# Editing a minibinder against an MGMT family protein

The target was an MGMT family protein from the PVC group.

Target sequence: MLSGTVSHKPTAFQARVYAAVRLIPRGRVTTYKLVAQYLGCRSWRAVGQALKHNPYAFTRLAAVRRQGLVPVPCHRVIATDGTLGGFEGRRGGAALKRKRALLAAEGVRFQQGRLVDPAGLYSFTV

Starting minibinder: MEKIDLTEEEKAVIREVLSGETSEELFARIYLAQERAVEDPRLAQALEQMDEALASGISVEEFKRRAEEYLQ

This is the structural model for those sequences.
């Protein structure tokens, strides 16, 4: 039994965030604000912190699926203003290139740092 | 990068990834290749190492030089 690591034992709040984010379909994105609203949470920052620690990211898709786990598409969550925001706790350089690349592979495009197609924005049950 | 002995078929996937020219293209190619590696733990491990190396911020040139180890 592994102890001392939380990569496979999310907190109750983290689990709620991950479940909400799994609802975002490939080719769409949502915002930290919309995730927080869906969960009844007032803190967009708390959503971002949960996603910063996501051990089920699509950057590790094959490993996650081989372990029988469901990947969590944290790359599909962007800032409310339509910019990429952060990725895995970082806001620039290689991390944002990585996030943009994952989204581009799913058909989501940014121009001048902002989401091009507003129809790509996913609203949960509204 | 840890040494991983890949088959010729697995090396072909690595070569396809390395045909990318920009870091964004390389990340996208690594990501798409992971879909082909779900049933291939050696290839999946190599792709994860490559993704982490590129995410560390090294240049594309340095990244490709390191990735040549998989093709030996």
């Amino acid at each position: 039994m592994l102890s001392g690591t939380v990569s496979h034992k999310p907190t109750a709040f983290q689990a709620r965030v991950y479940a909400a984010v799994r609802l975002i379909p490939r080719g769409r994105v949502t915002t930290y604000k919309l995730v927080a609203q869906y969960l009844g949470c007032r803190s967009w920052r708390a959503v971002g912190q949960a996603l910063k620690h996501n051990p089920y990211a699509f950057t590790r898709l094959a490993a996650v699926r081989r372990q029988g786990l469901v990947p969590v598409p944290c790359h599909r969550v962007i800032a409310t203003d339509g910019t990429l925001g952060g990725f895995e706790g970082r806001r620039g350089g290689a991390a944002l290139k990585r996030k943009r690349a994952l989204l581009a592979a799913e058909g989501v495009r940014f121009q001048q740092g902002r989401l091009v197609d507003p129809a790509g924005l996913y609203s949960f049950t509204v | 990068m840890e040494k991983i002995d890949l088959t010729e078929e697995e090396k072909a996937v690595i070569r396809e990834v390395l045909s990318g020219e920009t870091s964004e293209e390389l990340f996208a190619r690594i990501y798409l290749a992971q879909e082909r590696a779900v049933e291939d733990p050696r290839l999946a491990q190599a792709l994860e190492q490559m993704d982490e190396a590129l995410a560390s911020g090294i240049s594309v040139e340095e990244f490709k030089r390191r990735a040549e180890e998989y093709l030996q």

Every structure and binding outcome described here came from computation, not from experiment.

## The binder's third helix and its neighbours

The first variant put methionine in place of the binder's Glu52, a third-helix residue with no consistent target contact. The edit was predicted to weaken binding severely, and the starting design remained the parent sequence. No reliable complex emerged, a result the contacts did not explain.

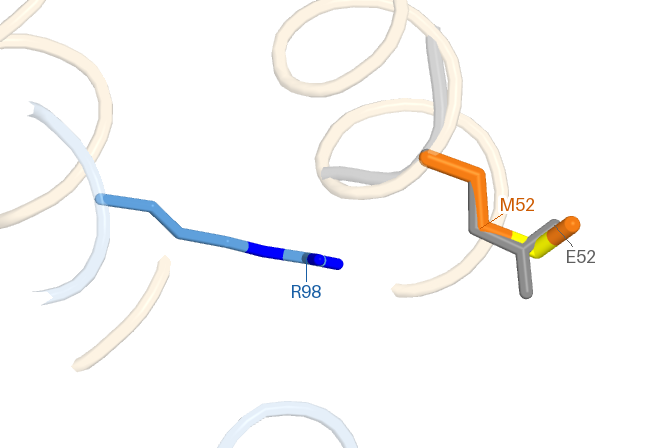
Methionine in place of Glu52, overlaid on the parent's pose near target Arg98, with the old side chain gray, the new one orange and the target blue. Throughout, dashed lines are the polar contacts of just the one model drawn; the discussion ignores those that don't recur across predictions.

The next variant combined asparagine in place of Gln34, on the second helix, with tyrosine in place of Ala55, on the third. Gln34 had touched target Leu61 and hydrogen-bonded to the backbone of Thr59 and Ala62, while Ala55 had rested against target Arg98. The pair was predicted to strengthen binding, and both edits entered the parent sequence.

Asn34 only grazed the target, but Tyr55 lay across its Ala94, Ala95 and Arg98. Binder Ser23 gained a hydrogen bond to target Lys97, and binder Tyr31 switched its hydrogen bond from target Glu106 to Arg98. The ring's broader coverage may have helped, although neither edit could be credited alone.

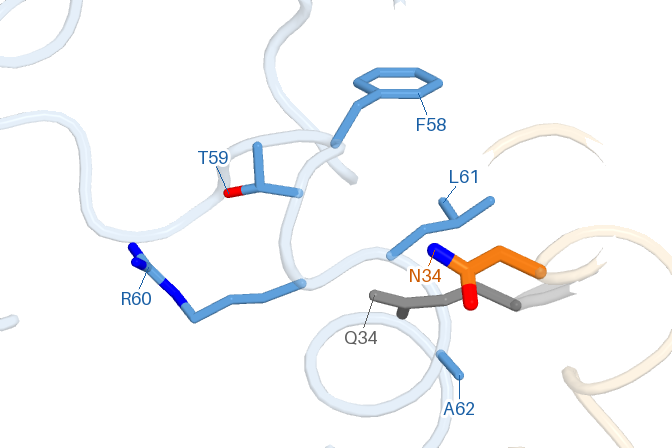
Asparagine in place of Gln34, beside target Thr59, Leu61 and Ala62.

Glutamine in place of Asp51 changed a binder residue that had formed a salt bridge with target Arg98. This was predicted to weaken binding and was dropped. Gln51 hydrogen-bonded to the backbone of target Thr59, the binder shifted, and its Glu24 lost a salt bridge to target Arg100. A neutral amide probably could not hold the binder in position as the charged aspartate had.

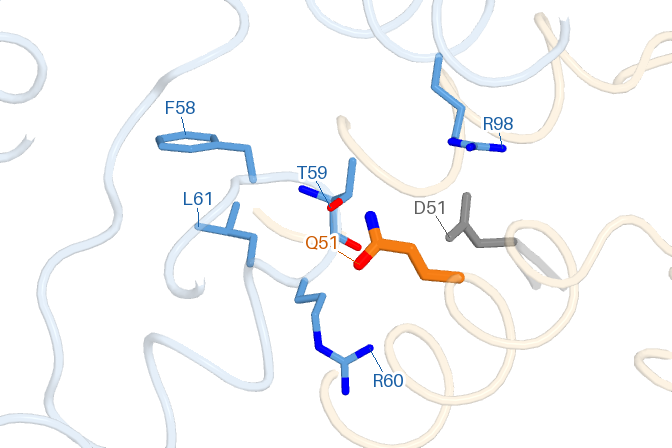
Glutamine in place of Asp51, with target Thr59 and Arg98.

## The second helix, from target Lys97 to Ala105

Aspartate in place of Glu24 shortened the binder side chain that had leaned on target Arg100 and paired with its charge. The edit was predicted to be highly damaging, so glutamate stayed. The variant had no dependable placement on the target. Since both residues are negative, the likely problem was reach, with aspartate shorter by one carbon.

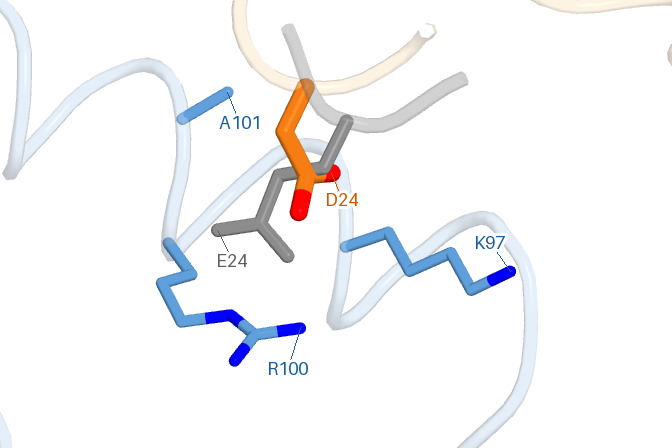
Aspartate in place of Glu24, near target Lys97 and Arg100.

Another variant carried glutamine in place of Ser23, the binder's hydrogen-bond partner for target Lys97. It was predicted to leave binding essentially unchanged, and the parent sequence kept serine. Gln23 bonded to the same lysine, while binder Tyr31 moved its hydrogen bond from target Arg98 back to Glu106. These exchanges seemed to be roughly even.

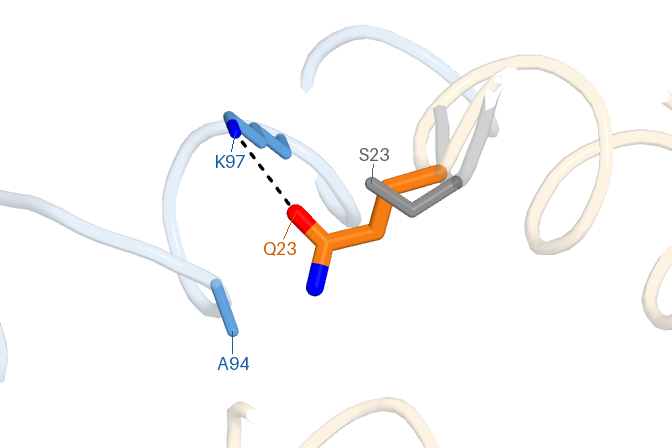
Glutamine in place of Ser23, with target Ala94 and Lys97.

Tyrosine in place of Ala28 enlarged a binder residue that had touched target Ala101. This was predicted to be advantageous and was carried forward. Tyr28 reached farther along the target helix, to Ala104 and Ala105. Alanines leave a low, nonpolar patch on a helix, which a broad ring could plausibly cover better than a methyl group.

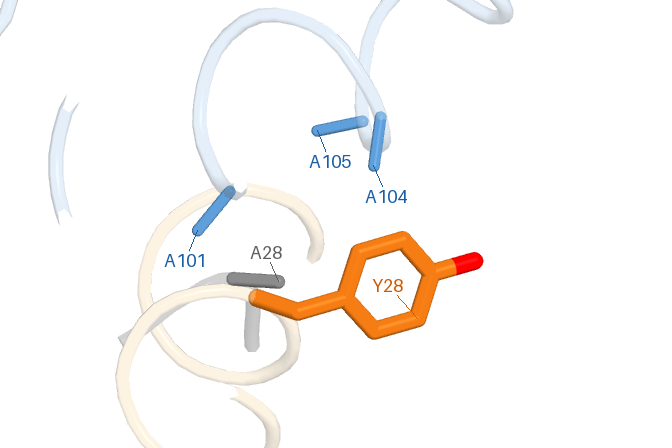
Tyrosine in place of Ala28, alongside target Ala101, Ala104 and Ala105.

## Around target Arg98 and out to Arg65

The binder's Tyr31 had nestled among target Thr59, Arg98, Ala101 and Leu102. Glutamate in place of Tyr31 was predicted to weaken binding greatly and was discarded. No convincing bound arrangement was found. Although an acid might have paired with the arginine, the edit removed a large ring and probably brought charge into a partly nonpolar site.

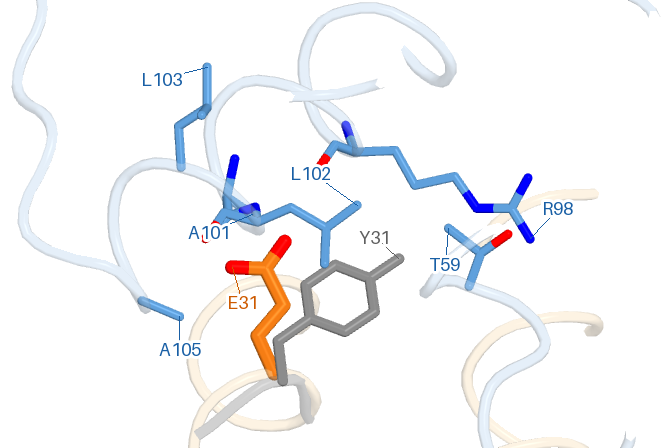
Glutamate in place of Tyr31, overlaid on the parent's pose among target Thr59, Arg98, Ala101 and Leu102.

Tyrosine in place of Phe27 came together with isoleucine in place of Asp51. On the target, Phe27 had pressed against Lys97 and Arg98, and Asp51 had formed its salt bridge with Arg98. The combination was predicted to be very damaging, and neither edit was kept. The binder's position became uncertain. Losing the acid fitted the earlier result at position 51, but the hydroxyl added at position 27 could also have contributed.

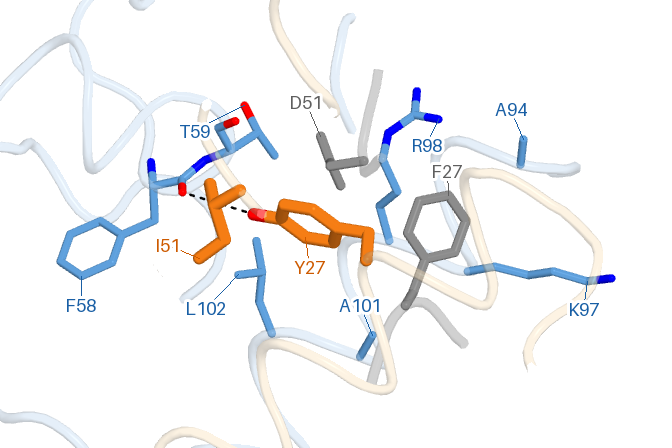
Tyrosine in place of Phe27 and isoleucine in place of Asp51, near target Thr59, Lys97 and Arg98.

Arginine in place of Val38 altered a binder residue that had only brushed target Arg65. Predicted binding weakened sharply, and valine was retained. There was no trustworthy complex to inspect, but repulsion between the two arginines was a reasonable guess. Even a position with little contact may be sensitive to charge.

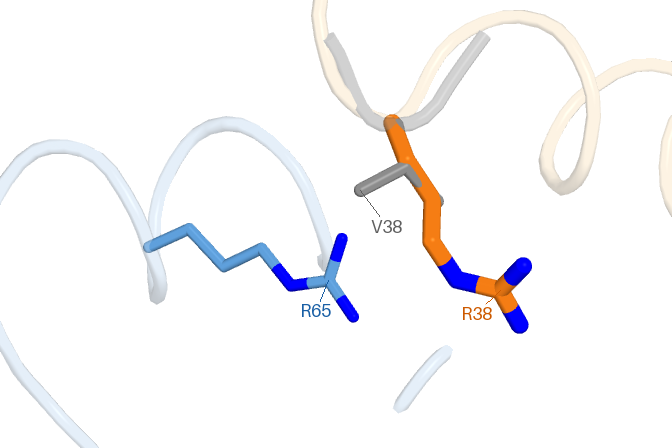
Arginine in place of Val38, overlaid on the parent's pose beside target Arg65.

Leucine in place of Tyr31 again replaced the binder ring that touched target Thr59, Arg98, Ala101 and Leu102. It was predicted to be severely damaging, leaving the parent sequence as it was. This variant also lacked a well-defined binding position. Together with the glutamate result, that suggested the site needed tyrosine's size, flat shape or hydroxyl, beyond simple hydrophobicity.

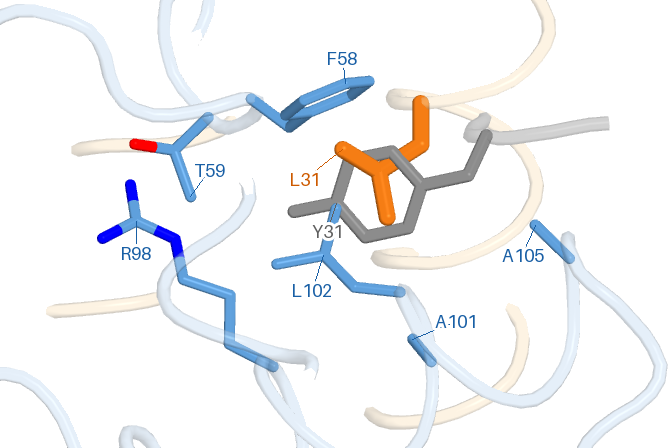
Leucine in place of Tyr31, with target Thr59, Arg98, Ala101 and Leu102.

Glutamate in place of Tyr55 removed the binder ring that covered target Ala94, Ala95 and Arg98 and, in this parent sequence, hydrogen-bonded to target Arg90. The edit was predicted to weaken binding drastically and was set aside. No new contacts could be assigned reliably. A negative charge near the arginines apparently could not make up for the lost packing.

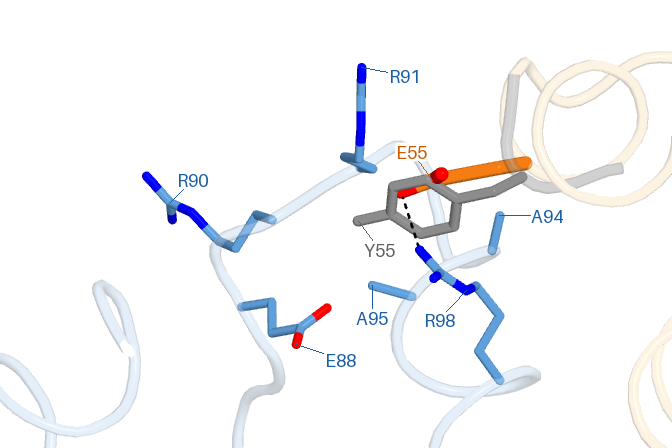
Glutamate in place of Tyr55, near target Arg90, Ala94, Ala95 and Arg98.

## Polar contacts with target Lys97 and Arg100

Glutamine in place of Ser23 was tried again, now in a binder containing Tyr28. The serine had still been hydrogen-bonded to target Lys97. This time the edit was predicted to strengthen binding substantially, and it joined the parent sequence.

Gln23 kept the bond to Lys97, and the new contacts appeared elsewhere. Binder Asn34 settled against target Leu61, and binder Glu48 hydrogen-bonded to the backbone of target Leu61 and Ala62. Perhaps Gln23 and Tyr28 together seated the binder more snugly, though the local contacts did not explain the gain.

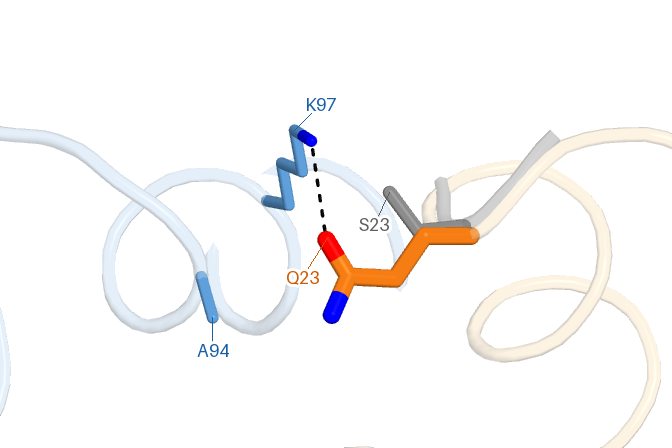
Glutamine in place of Ser23, beside target Ala94 and Lys97.

Tryptophan in place of Glu24 replaced the binder acid that lay against target Lys97 and Arg100 and formed a salt bridge with the latter. The change was predicted to be strongly damaging and was not adopted. The modelled complex was unreliable. Tryptophan could not preserve the charge pair, and its bulk may have crowded the site.

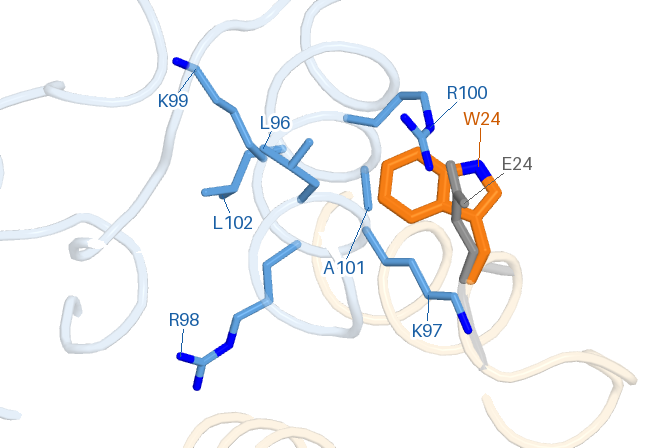
Tryptophan in place of Glu24, overlaid on the parent's pose near target Lys97 and Arg100.

A further variant paired alanine in place of Glu24 with proline in place of Asp51. These binder acids had formed salt bridges with target Arg100 and Arg98, respectively. Binding was predicted to weaken greatly, so both acids stayed. No credible docked structure resulted. Losing both charges was a likely cause, and proline may have disrupted the third helix, but the effects could not be separated.

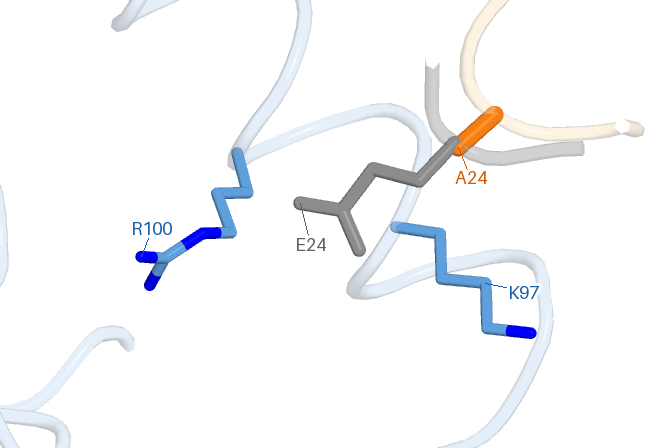
Alanine in place of Glu24, with target Lys97 and Arg100.

## The binder's tyrosines along the target helix

Leucine in place of Tyr31 was then combined with phenylalanine in place of Tyr55. Tyr31 had touched target Arg98, Ala101 and Leu102, with a hydrogen bond to the arginine, while Tyr55 had covered target Ala94, Ala95 and Arg98. The pair was predicted to be highly damaging and was rejected. The binder found no clear resting place. Because Leu31 alone had fared similarly in an earlier parent sequence, this said little about whether position 55 needed its hydroxyl.

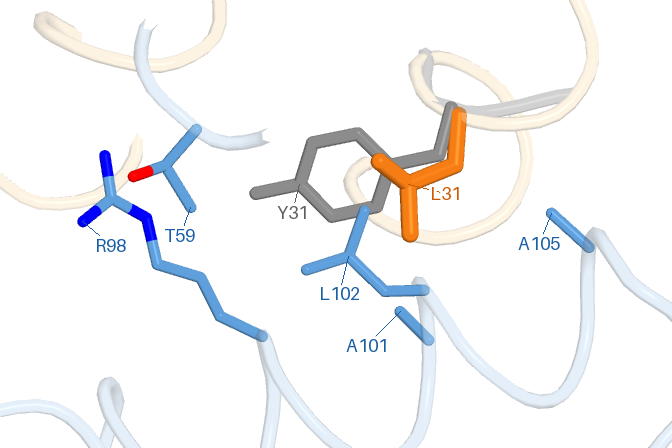
Leucine in place of Tyr31, overlaid on the parent's pose beside target Arg98, Ala101 and Leu102.

Leucine in place of Tyr28 exchanged the binder ring lying over target Ala104 and Ala105 for a branched side chain. It was predicted to weaken binding severely, and tyrosine remained. The complex was too uncertain to show new contacts. Alanine had been workable here earlier, so smaller size alone seemed an unlikely explanation, and leucine's shape may have suited the shallow patch poorly.

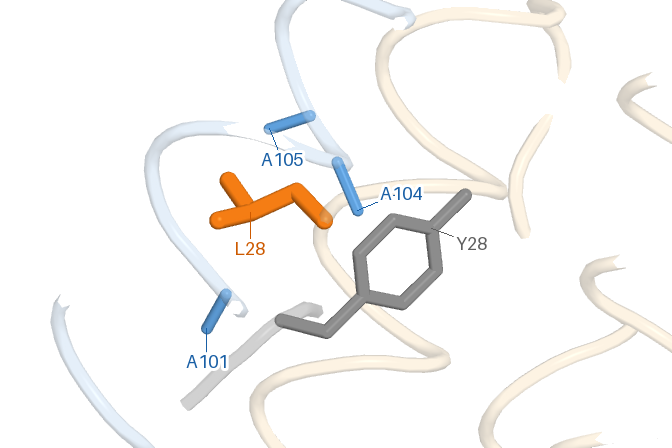
Leucine in place of Tyr28, near target Ala101, Ala104 and Ala105.

## The interface as a whole

The best design carried glutamine in place of Ser23, tyrosine in place of Ala28, asparagine in place of Gln34 and tyrosine in place of Ala55. Its interface was modelled with confidence, and it was predicted to bind far more strongly than the starting design.

Final sequence: MEKIDLTEEEKAVIREVLSGETQEELFYRIYLANERAVEDPRLAQALEQMDEALYSGISVEEFKRRAEEYLQ

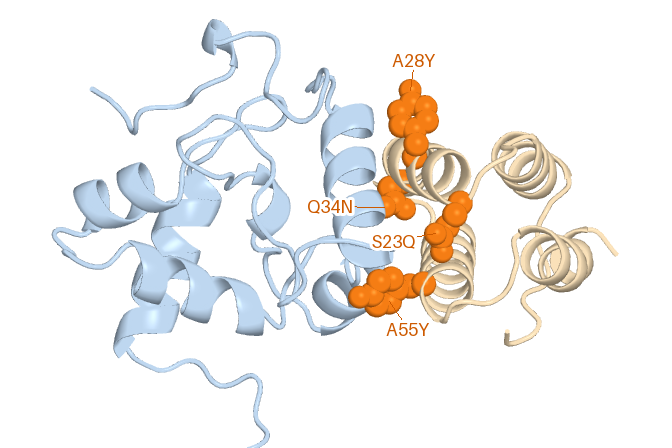
The final complex, with the target pale blue, the binder pale orange and side chains that differ from the start shown as orange spheres.

The predictions favored aromatic side chains along the target helix from Ala94 to Ala105. The binder supplied tyrosine at position 31 against Arg98, Ala101 and Leu102, and tyrosines at 28 and 55 over the alanine patches at either end. Binder Phe27 and Leu32 added packing, though neither was edited alone.

They also favored acids facing the target's arginines, especially binder Glu24 at Arg100 and Asp51 at Arg98, while the unedited Glu35 paired with target Arg26. Hydrogen bonds completed the modelled interface, from binder Glu48 to the target backbone and from binder Gln23 to target Lys97. That glutamine was predicted to help only once Tyr28 was present.

The predictions argued against shortening the acid at binder position 24, removing the charge at 24 or 51, or trading tyrosine for leucine at 28 or 31 or for glutamate at 31 or 55. They also disfavored arginine at 38 and methionine at 52, even though the original residues there made little or no contact with the target.